# Antibody mutations against a GIY-YIG nuclease family protein

On this GIY-YIG nuclease family protein from the Bacillus cereus group, a largely helical site mixes oily side chains with acidic and basic ones. An antibody must cover the oily patches without burying charges that have no partner. All structures and binding effects here are computed, not measured.

Target: MLYVFGDKSTKTYKVDVTFNSSFRRFIEAEEAYRVRFPNGMFKKLKVISNNNAFNLELYVKKKFVNNRHSLFQSTEWFTVQDNEVSYLLNEGYLHDEEFMKIYNYSF

Starting antibody Fv: VH: QVQLQQSDAELVKPGASVKISCKASGYTFTDYVMHWAKQKPEQGLEWIGYIKAEFDYAKYNEKFKGKATLTADKSSSTAYMQLNSLTSEDSAVYFCKRGGGIHWGQGTTLTVSS VL: DIQMTQSPASLSVSVGETVTITCRASENVKGALAWYQQKQGKSPQLLVYAADQLLDGVPSRFSGSGSGTQYSLKINSLQSEDFGSYYCQHLYNYPRTFGGGTRLEIK

Structure prediction before any mutation:
Amino acid sequence: MLYVFGDKSTKTYKVDVTFNSSFRRFIEAEEAYRVRFPNGMFKKLKVISNNNAFNLELYVKKKFVNNRHSLFQSTEWFTVQDNEVSYLLNEGYLHDEEFMKIYNYSF
Amino acid sequence: QVQLQQSDAELVKPGASVKISCKASGYTFTDYVMHWAKQKPEQGLEWIGYIKAEFDYAKYNEKFKGKATLTADKSSSTAYMQLNSLTSEDSAVYFCKRGGGIHWGQGTTLTVSS
Amino acid sequence: DIQMTQSPASLSVSVGETVTITCRASENVKGALAWYQQKQGKSPQLLVYAADQLLDGVPSRFSGSGSGTQYSLKINSLQSEDFGSYYCQHLYNYPRTFGGGTRLEIK
């Protein structure tokens, strides 16, 4: 499954693909988040449990390569603007030509 | 206002066990982990572990596995740390600290004396 | 485990002086570093998080800096209430180890 965790108030998001204990992944991500945002409210925002989970991870890492959160220095942490976060969470990527390119090659 | 109220100082004999409590108020207890730390008199701090009460999940510093057991009671918003097989090396002040690095309990002094 | 080497171990200074305390990590902690102040008989109090972010309400004479393995806390124009002990802690991974501390005493 792919998880989108984050805090909309700080525009800080993490994508994570796991098949096991998602609550442990969330706890560790939340604790890492609070290193930079001590009082932030980090939430599980989206879960995708099908073949799109893998393709979406590839898409997010590629689409937001220039949005990597500088304080985390990781390919999985992003600063995403409100209009882009709605696009991600509402599956707007299913109509994105770049996503379809990745999806077609991953079949 | 966030408060972490720890249990009173303990004087115990070697080989005994002790259970230190940390009662939380002023926030949603299950939204944050509770960390525990050890401080020997006039010395540095050691991180022991944390508990996430929502999932009854604890993570430990390997140094404290078998020594410390972390539990929580969601209904009373209270975190606990049990220390087993006490020796003089366990004599210290023990702190609870909410996740996020801001709020600490007042500390609980443990004295292990024959 | 990441070791935190803090220096100096103690320092005797006068009100109005400037002090720098350093922490060296055995591995890159990527700015996941906090500074605490501790008064005699009290719990530690957060001063600086994320290496250089001053907690709201902490006097501006305190500042944190550094990256990678080298971090510093600077106190300009010491005040009488600044005497006590100071600790760094890395929060990059687990265990979240502390520096050995610095006792700051009045000369």

Numbering is sequential along each chain. Antibody residues are marked heavy or light, and all others are the target's. Each design mutates the best so far, called the incumbent.

## Heavy Y to V at position 32, F to L at 55, G to D at 100

Heavy Y32 rests on R34, heavy F55 covers F23 and I27, and heavy G100 grazes R34 and P38. How do the replacements fare?

Prediction: The predicted effect is strongly negative, with no reliable pose. Losing two aromatic rings may leave too little packing surface.

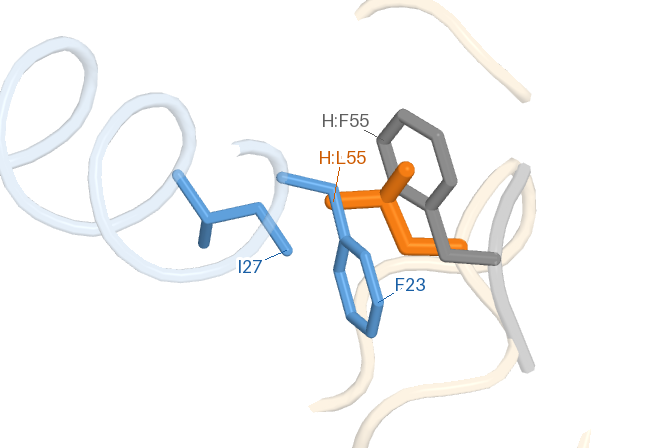
Heavy F to L at position 55, overlaid on the incumbent's pose near F23 and I27, with the old side chain gray, the new orange and the target blue. Here and below, any dashes link polar atoms that lie close in one sampled model; the discussion ignores those that don't recur across predictions.

## Heavy H to R at position 35, Y to R at 57; light Y to T at 94

Heavy H35 hydrogen-bonds to E31, which light Y94 brushes. Heavy Y57 lies against F23, R24 and I27. Do arginines suit these positions?

Prediction: Predicted binding is far weaker and the placement uncertain. Arginine might crowd E31 from heavy 35 or repel R24 from heavy 57.

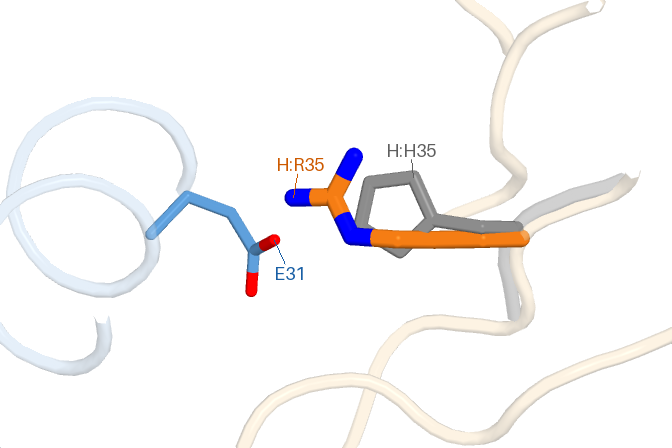
Heavy H to R at position 35, overlaid beside E31.

## Heavy Y to E at position 50, I to V at 102; light R to V at 96

Heavy Y50 meets I27, and heavy I102 has no lasting contact. Light R96 binds E31 through a salt bridge and a backbone hydrogen bond. What follows?

Prediction: This is a much poorer predicted binder, lacking a dependable pose. Valine cannot pair with E31, and glutamate probably suits oily I27 badly.

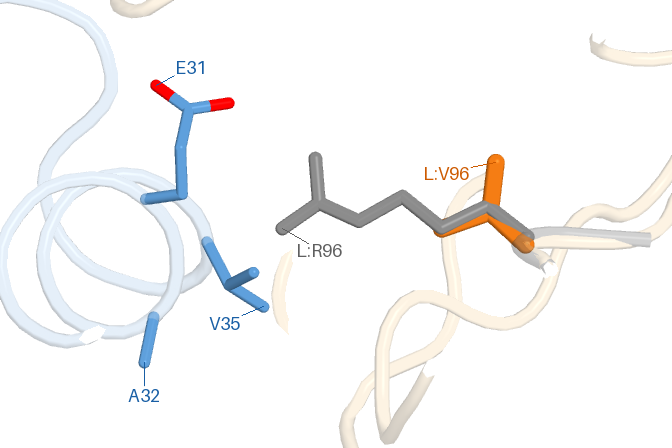
Light R to V at position 96, overlaid near target E31, A32 and V35.

## Light A to W at position 50, L to N at 91, Y to R at 94

Light A50 sits against R36, light L91 against V35, and light Y94 at the edge of E31. Does the exchange help?

Prediction: It is predicted to weaken binding greatly, leaving contacts unresolved. Tryptophan may be too bulky, while asparagine gives up hydrophobic packing.

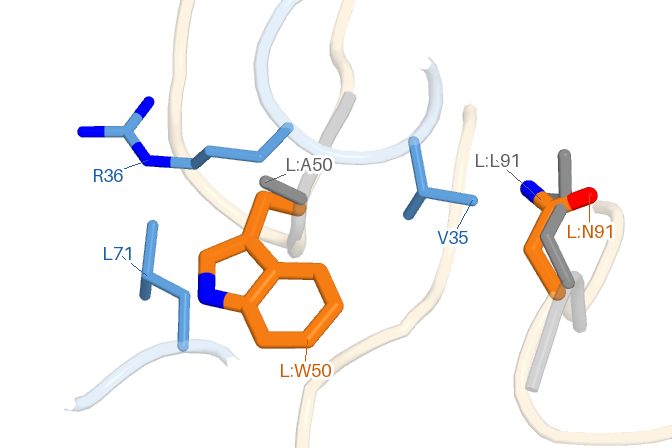
Light A to W at position 50 and L to N at 91, with V35, R36 and L71.

## Heavy Y to E at position 32, G to L at 100; light L to W at 91

Heavy Y32 contacts R34, heavy G100 skims R34 and P38, and light L91 meets V35. Does added bulk pay?

Prediction: The mutations are predicted to be very damaging. No trustworthy pose emerges, perhaps because leucine and tryptophan overfill the space around V35.

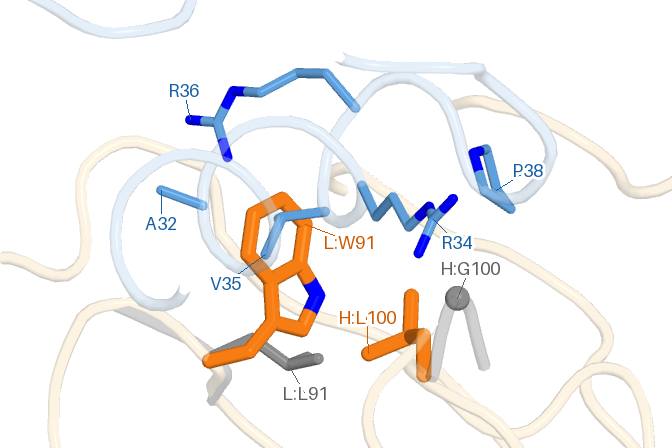
Light L to W at position 91 and heavy G to L at 100, overlaid near R34, V35 and P38.

## Heavy F to L at position 55, G to R at 99; light Y to D at 94

Heavy F55 covers F23 and I27, while heavy G99 and light Y94 just reach E31. Are new charges welcome?

Prediction: Predicted binding is much weaker, without a settled pose. Arginine may not fit, and aspartate could repel E31.

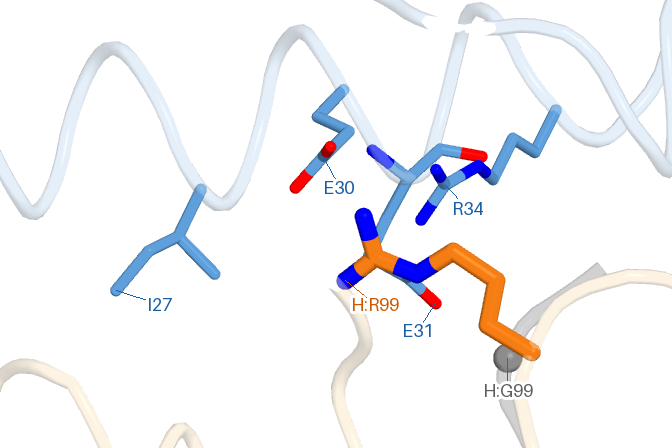
Heavy G to R at position 99, overlaid near E30, E31 and R34.

## Light Y to N at position 49, L to I at 91, Y to H at 94

Light Y49, a framework residue, lies across R36 and P38. Light L91 touches V35, and light Y94 grazes E31. What is the effect?

Prediction: The predicted effect is negative and the pose doubtful. Asparagine probably cannot replace tyrosine's broad face.

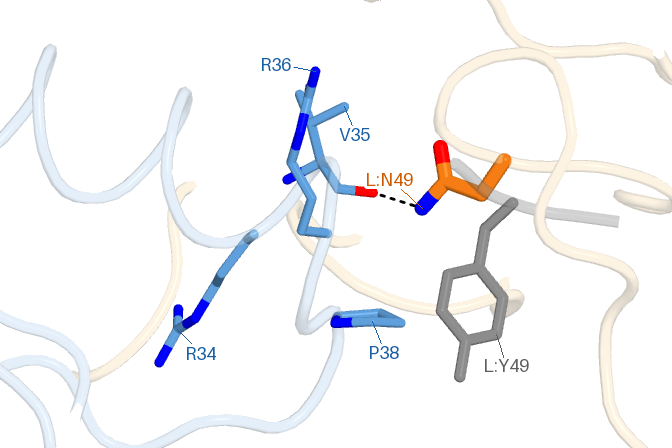
Light Y to N at position 49, with R36 and P38.

## Heavy V to Y at position 33, Y to F at 57; light A to E at 50

Heavy V33 abuts E31, heavy Y57 meets F23, R24 and I27, and light A50 touches R36. Does the fit improve?

Prediction: The design is a far poorer predicted binder, with no credible placement. Tyrosine may crowd E31, outweighing any attraction between glutamate and R36.

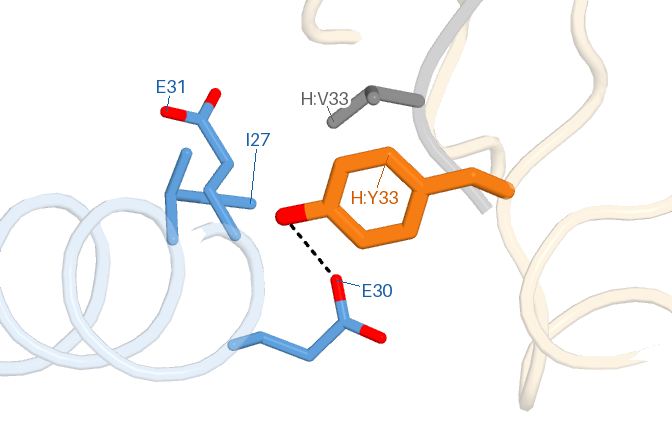
Heavy V to Y at position 33, with I27, E30 and E31.

## Heavy K to R at position 52, G to S at 99; light Q to R at 53

Heavy K52 leans on I27 and forms a salt bridge with E30. Heavy G99 brushes E31, and light Q53 makes no steady contact. How does binding respond?

Prediction: The mutations are predicted to strengthen binding, and all enter the new incumbent. Heavy R52 keeps lysine's contacts, heavy S99 hydrogen-bonds to E31, and light R53 stays unengaged. Heavy Y32 also gains M41, and heavy F55 gains F26. Serine plausibly supplies a donor small enough to fit, though its contribution is not isolated.

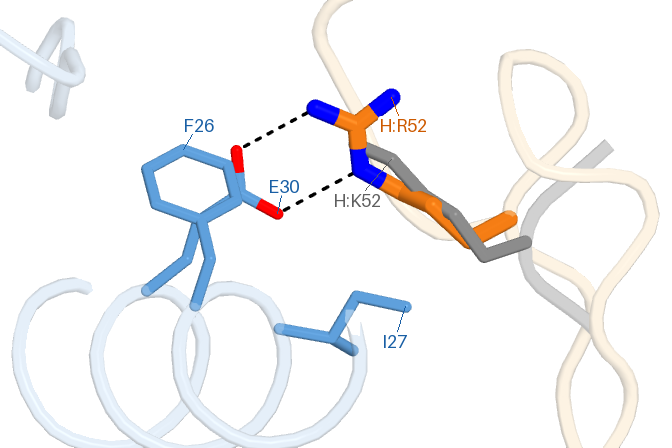
Heavy K to R at position 52, with F26, I27 and E30.

## Heavy R to N at position 52, F to V at 55; light R to Y at 96

Heavy R52 pairs with E30 and touches I27. Heavy F55 spans F23, F26 and I27, and light R96 pairs with E31. Can neutral residues serve?

Prediction: Predicted binding is weaker. Heavy N52 retains only I27, heavy V55 only F23, and light Y96 scarcely reaches E31. Lost salt bridges and thinner packing are the likely costs.

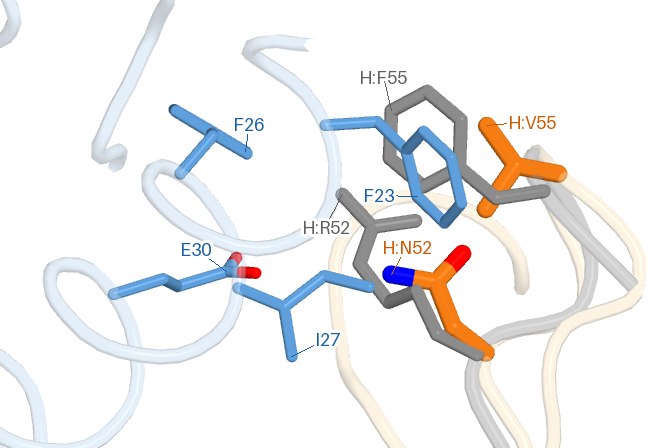
Heavy F to V at position 55 and R to N at 52, with F23, F26, I27 and E30.

## Heavy Y to I at position 50, Y to H at 57; light A to D at 50

Both heavy tyrosines contact I27, heavy Y57 also meets F23 and R24, and light A50 touches R36. Are they replaceable?

Prediction: The predicted effect is severely negative, with no convincing pose. The smaller heavy side chains may leave I27 poorly covered.

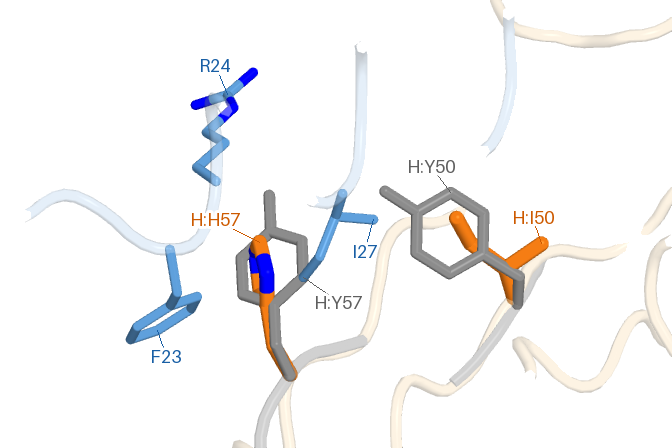
Heavy Y to H at position 57 and Y to I at 50, overlaid near F23, R24 and I27.

## Heavy A to V at position 58, G to N at 101; light L to A at 55

None of these residues steadily touches the target. Can changing them matter?

Prediction: The set is predicted to be advantageous, and this design becomes the incumbent. The new residues make no steady contact either, but light A32 gains F72 and light Y92 gains F72 and Q73, while heavy Y57 loses F23. An indirect shift in the loops may be responsible.

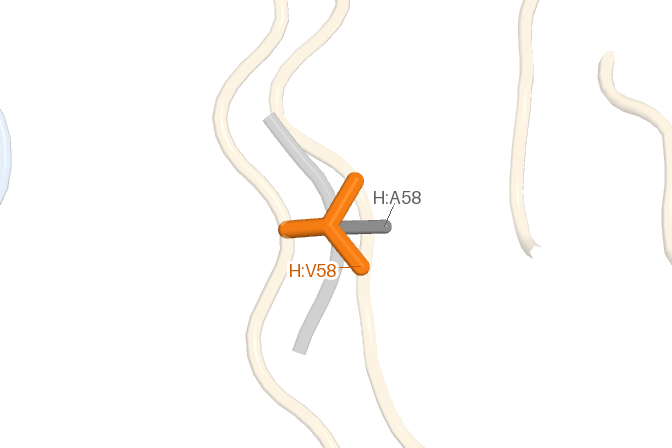
Heavy A to V at position 58, with no target residue close enough to draw.

## Heavy V to L at position 33; light G to S at 31, R to H at 53

Heavy V33 meets E31, light G31 skims F72, and light R53 rests against R36 despite their like charges. Does removing that pairing help?

Prediction: This is a poorer predicted binder. Heavy L33 still meets E31, light S31 grazes Q73, and light H53 grazes L71. Heavy Y57 regains F23, but heavy S99 switches its hydrogen bond from E31 to R34, and light A32 and Y92 lose F72. Those losses may outweigh any relief from repulsion.

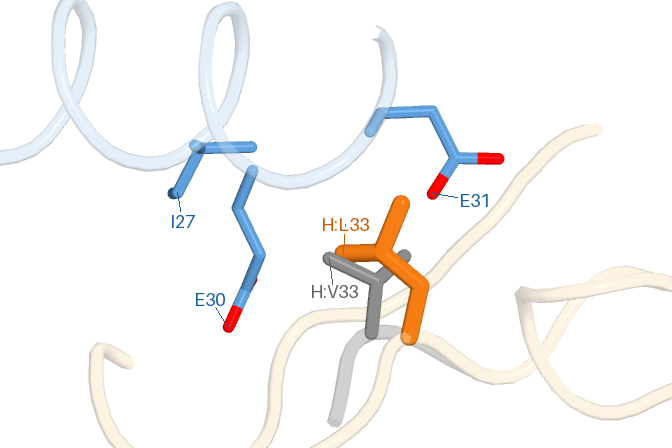
Heavy V to L at position 33, with I27, E30 and E31.

## Heavy R to K at position 52, V to A at 58; light R to W at 96

Heavy R52 packs against I27 and E30, heavy V58 has no steady contact, and both arginines form salt bridges. What do two reversions and a tryptophan do?

Prediction: They are predicted to weaken binding. Heavy K52 keeps the E30 bridge, but light W96 only brushes E31 and V35, a likely cost. Contacts from heavy F55 to F26, heavy R98 to N39 and light A32 to F72 also vanish, despite gains at F23 and Q73.

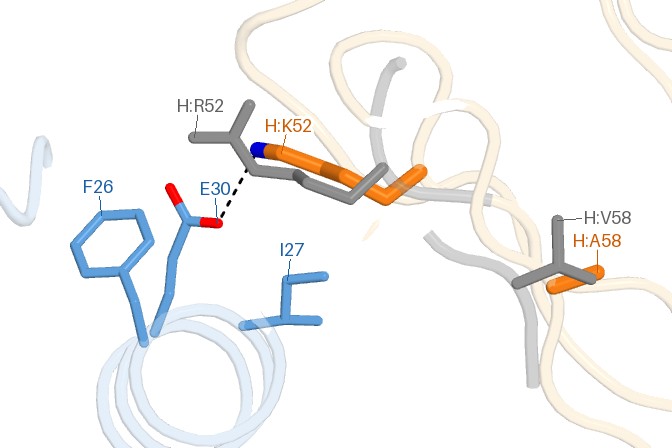
Heavy R to K at position 52 and V to A at 58, with F26, I27 and E30.

## Heavy D to V at position 31; light K to Y at 30, N to R at 93

Heavy D31 touches M41 and makes a backbone hydrogen bond with R34. Light K30 grazes F72, and light N93 grazes Q73. Is there a gain?

Prediction: The predicted effect is negative. Heavy V31 keeps both contacts, light Y30 skims L71, and light R93 finds no partner. Heavy Y32 gains a hydrogen bond to the N39 backbone, while light Y92 loses F72. These contacts do not clearly explain the result.

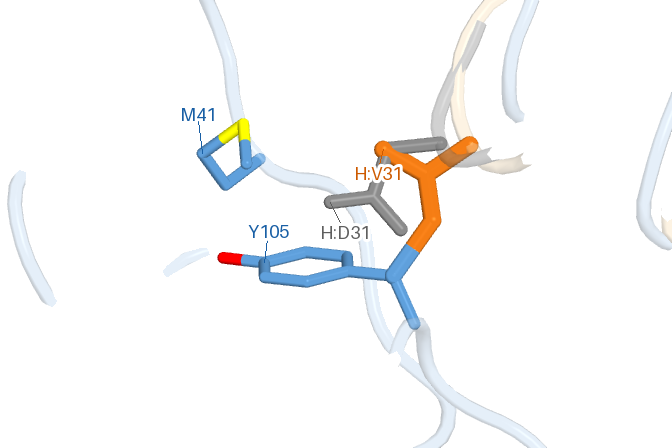
Heavy D to V at position 31, with the old binder overlaid on the new pose near M41 and Y105.

## Heavy Y to N at position 50; light K to M at 30, R to D at 53

Heavy Y50 covers I27, light K30 brushes F72, and light R53 lies against R36. Does reversing that charge help?

Prediction: Predicted binding is weaker. Light D53 forms no bridge to R36, and heavy N50 leaves I27, barely reaching E31. Light M30 gains Q73 and heavy Y57 regains F23, but light A32 and Y92 lose F72. Reduced hydrophobic packing may be the cause.

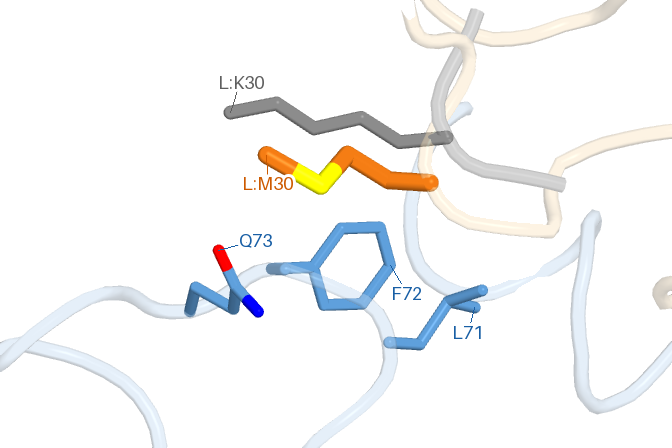
Light K to M at position 30, with L71, F72 and Q73.

## Heavy Y to W at position 32, F to I at 55, S to K at 99

Heavy Y32 meets R34 and M41, heavy F55 spans F23, F26 and I27, and heavy S99 hydrogen-bonds to E31. Can lysine pair with E31 instead?

Prediction: The set is predicted to be highly damaging, and no firm pose forms. Lysine, like arginine earlier, may be too long here, and another aromatic ring is lost.

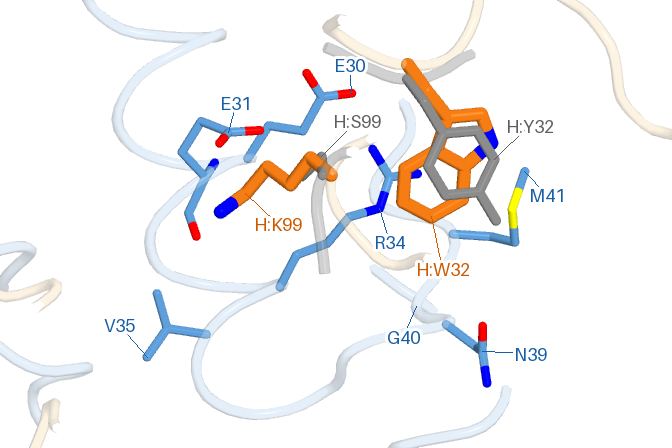
Heavy S to K at position 99 and Y to W at 32, overlaid near E31, R34 and M41.

## Heavy R to M at position 52, I to V at 102; light A to P at 32

Heavy R52 engages I27 and E30, heavy I102 now touches P38, and light A32 meets F72. Do nonpolar substitutes work?

Prediction: Predicted binding is far weaker, with the pose unresolved. Methionine cannot form the E30 salt bridge, and proline may distort its loop.

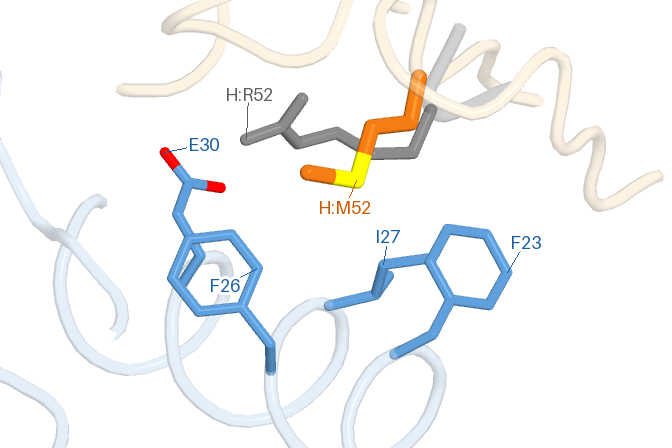
Heavy R to M at position 52, with F23, F26, I27 and E30.

## What the predictions favor

The best design carries heavy R52, V58, S99 and N101 with light R53 and A55. It is a far better predicted binder than the start, with a moderately confident interface.

Final design: VH: QVQLQQSDAELVKPGASVKISCKASGYTFTDYVMHWAKQKPEQGLEWIGYIRAEFDYVKYNEKFKGKATLTADKSSSTAYMQLNSLTSEDSAVYFCKRSGNIHWGQGTTLTVSS VL: DIQMTQSPASLSVSVGETVTITCRASENVKGALAWYQQKQGKSPQLLVYAADRLADGVPSRFSGSGSGTQYSLKINSLQSEDFGSYYCQHLYNYPRTFGGGTRLEIK

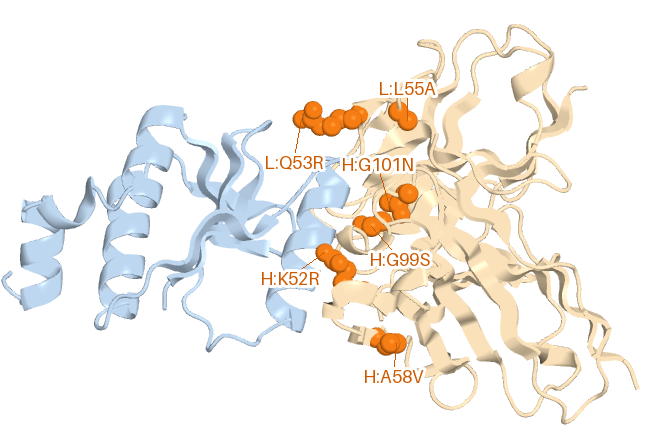
The final complex, with the target pale blue, the binder pale orange and mutated side chains as orange spheres.

Because mutations come in groups, single-position preferences are inferences. The predictions favor positive partners for the target's glutamates: heavy R52 for E30 and light R96 for E31, supported by hydrogen bonds from heavy H35 and the small S99.

They also favor aromatic cover: heavy Y50, F55 and Y57 over the F23, F26 and I27 patch, heavy Y32 on R34 and M41, light Y49 on R36 and P38, and light Y92 on F72 and Q73. Modest nonpolar residues suit heavy 33 beside E31, light 50 beside R36, light 91 beside V35 and light 32 beside F72.

Avoid neutralizing the salt bridges, shrinking the aromatic side chains, or putting long ones at heavy 99 and 100. Opposite charge alone is no guarantee, as no design with an acid introduced at light 50 or 53, near R36, improves predicted binding.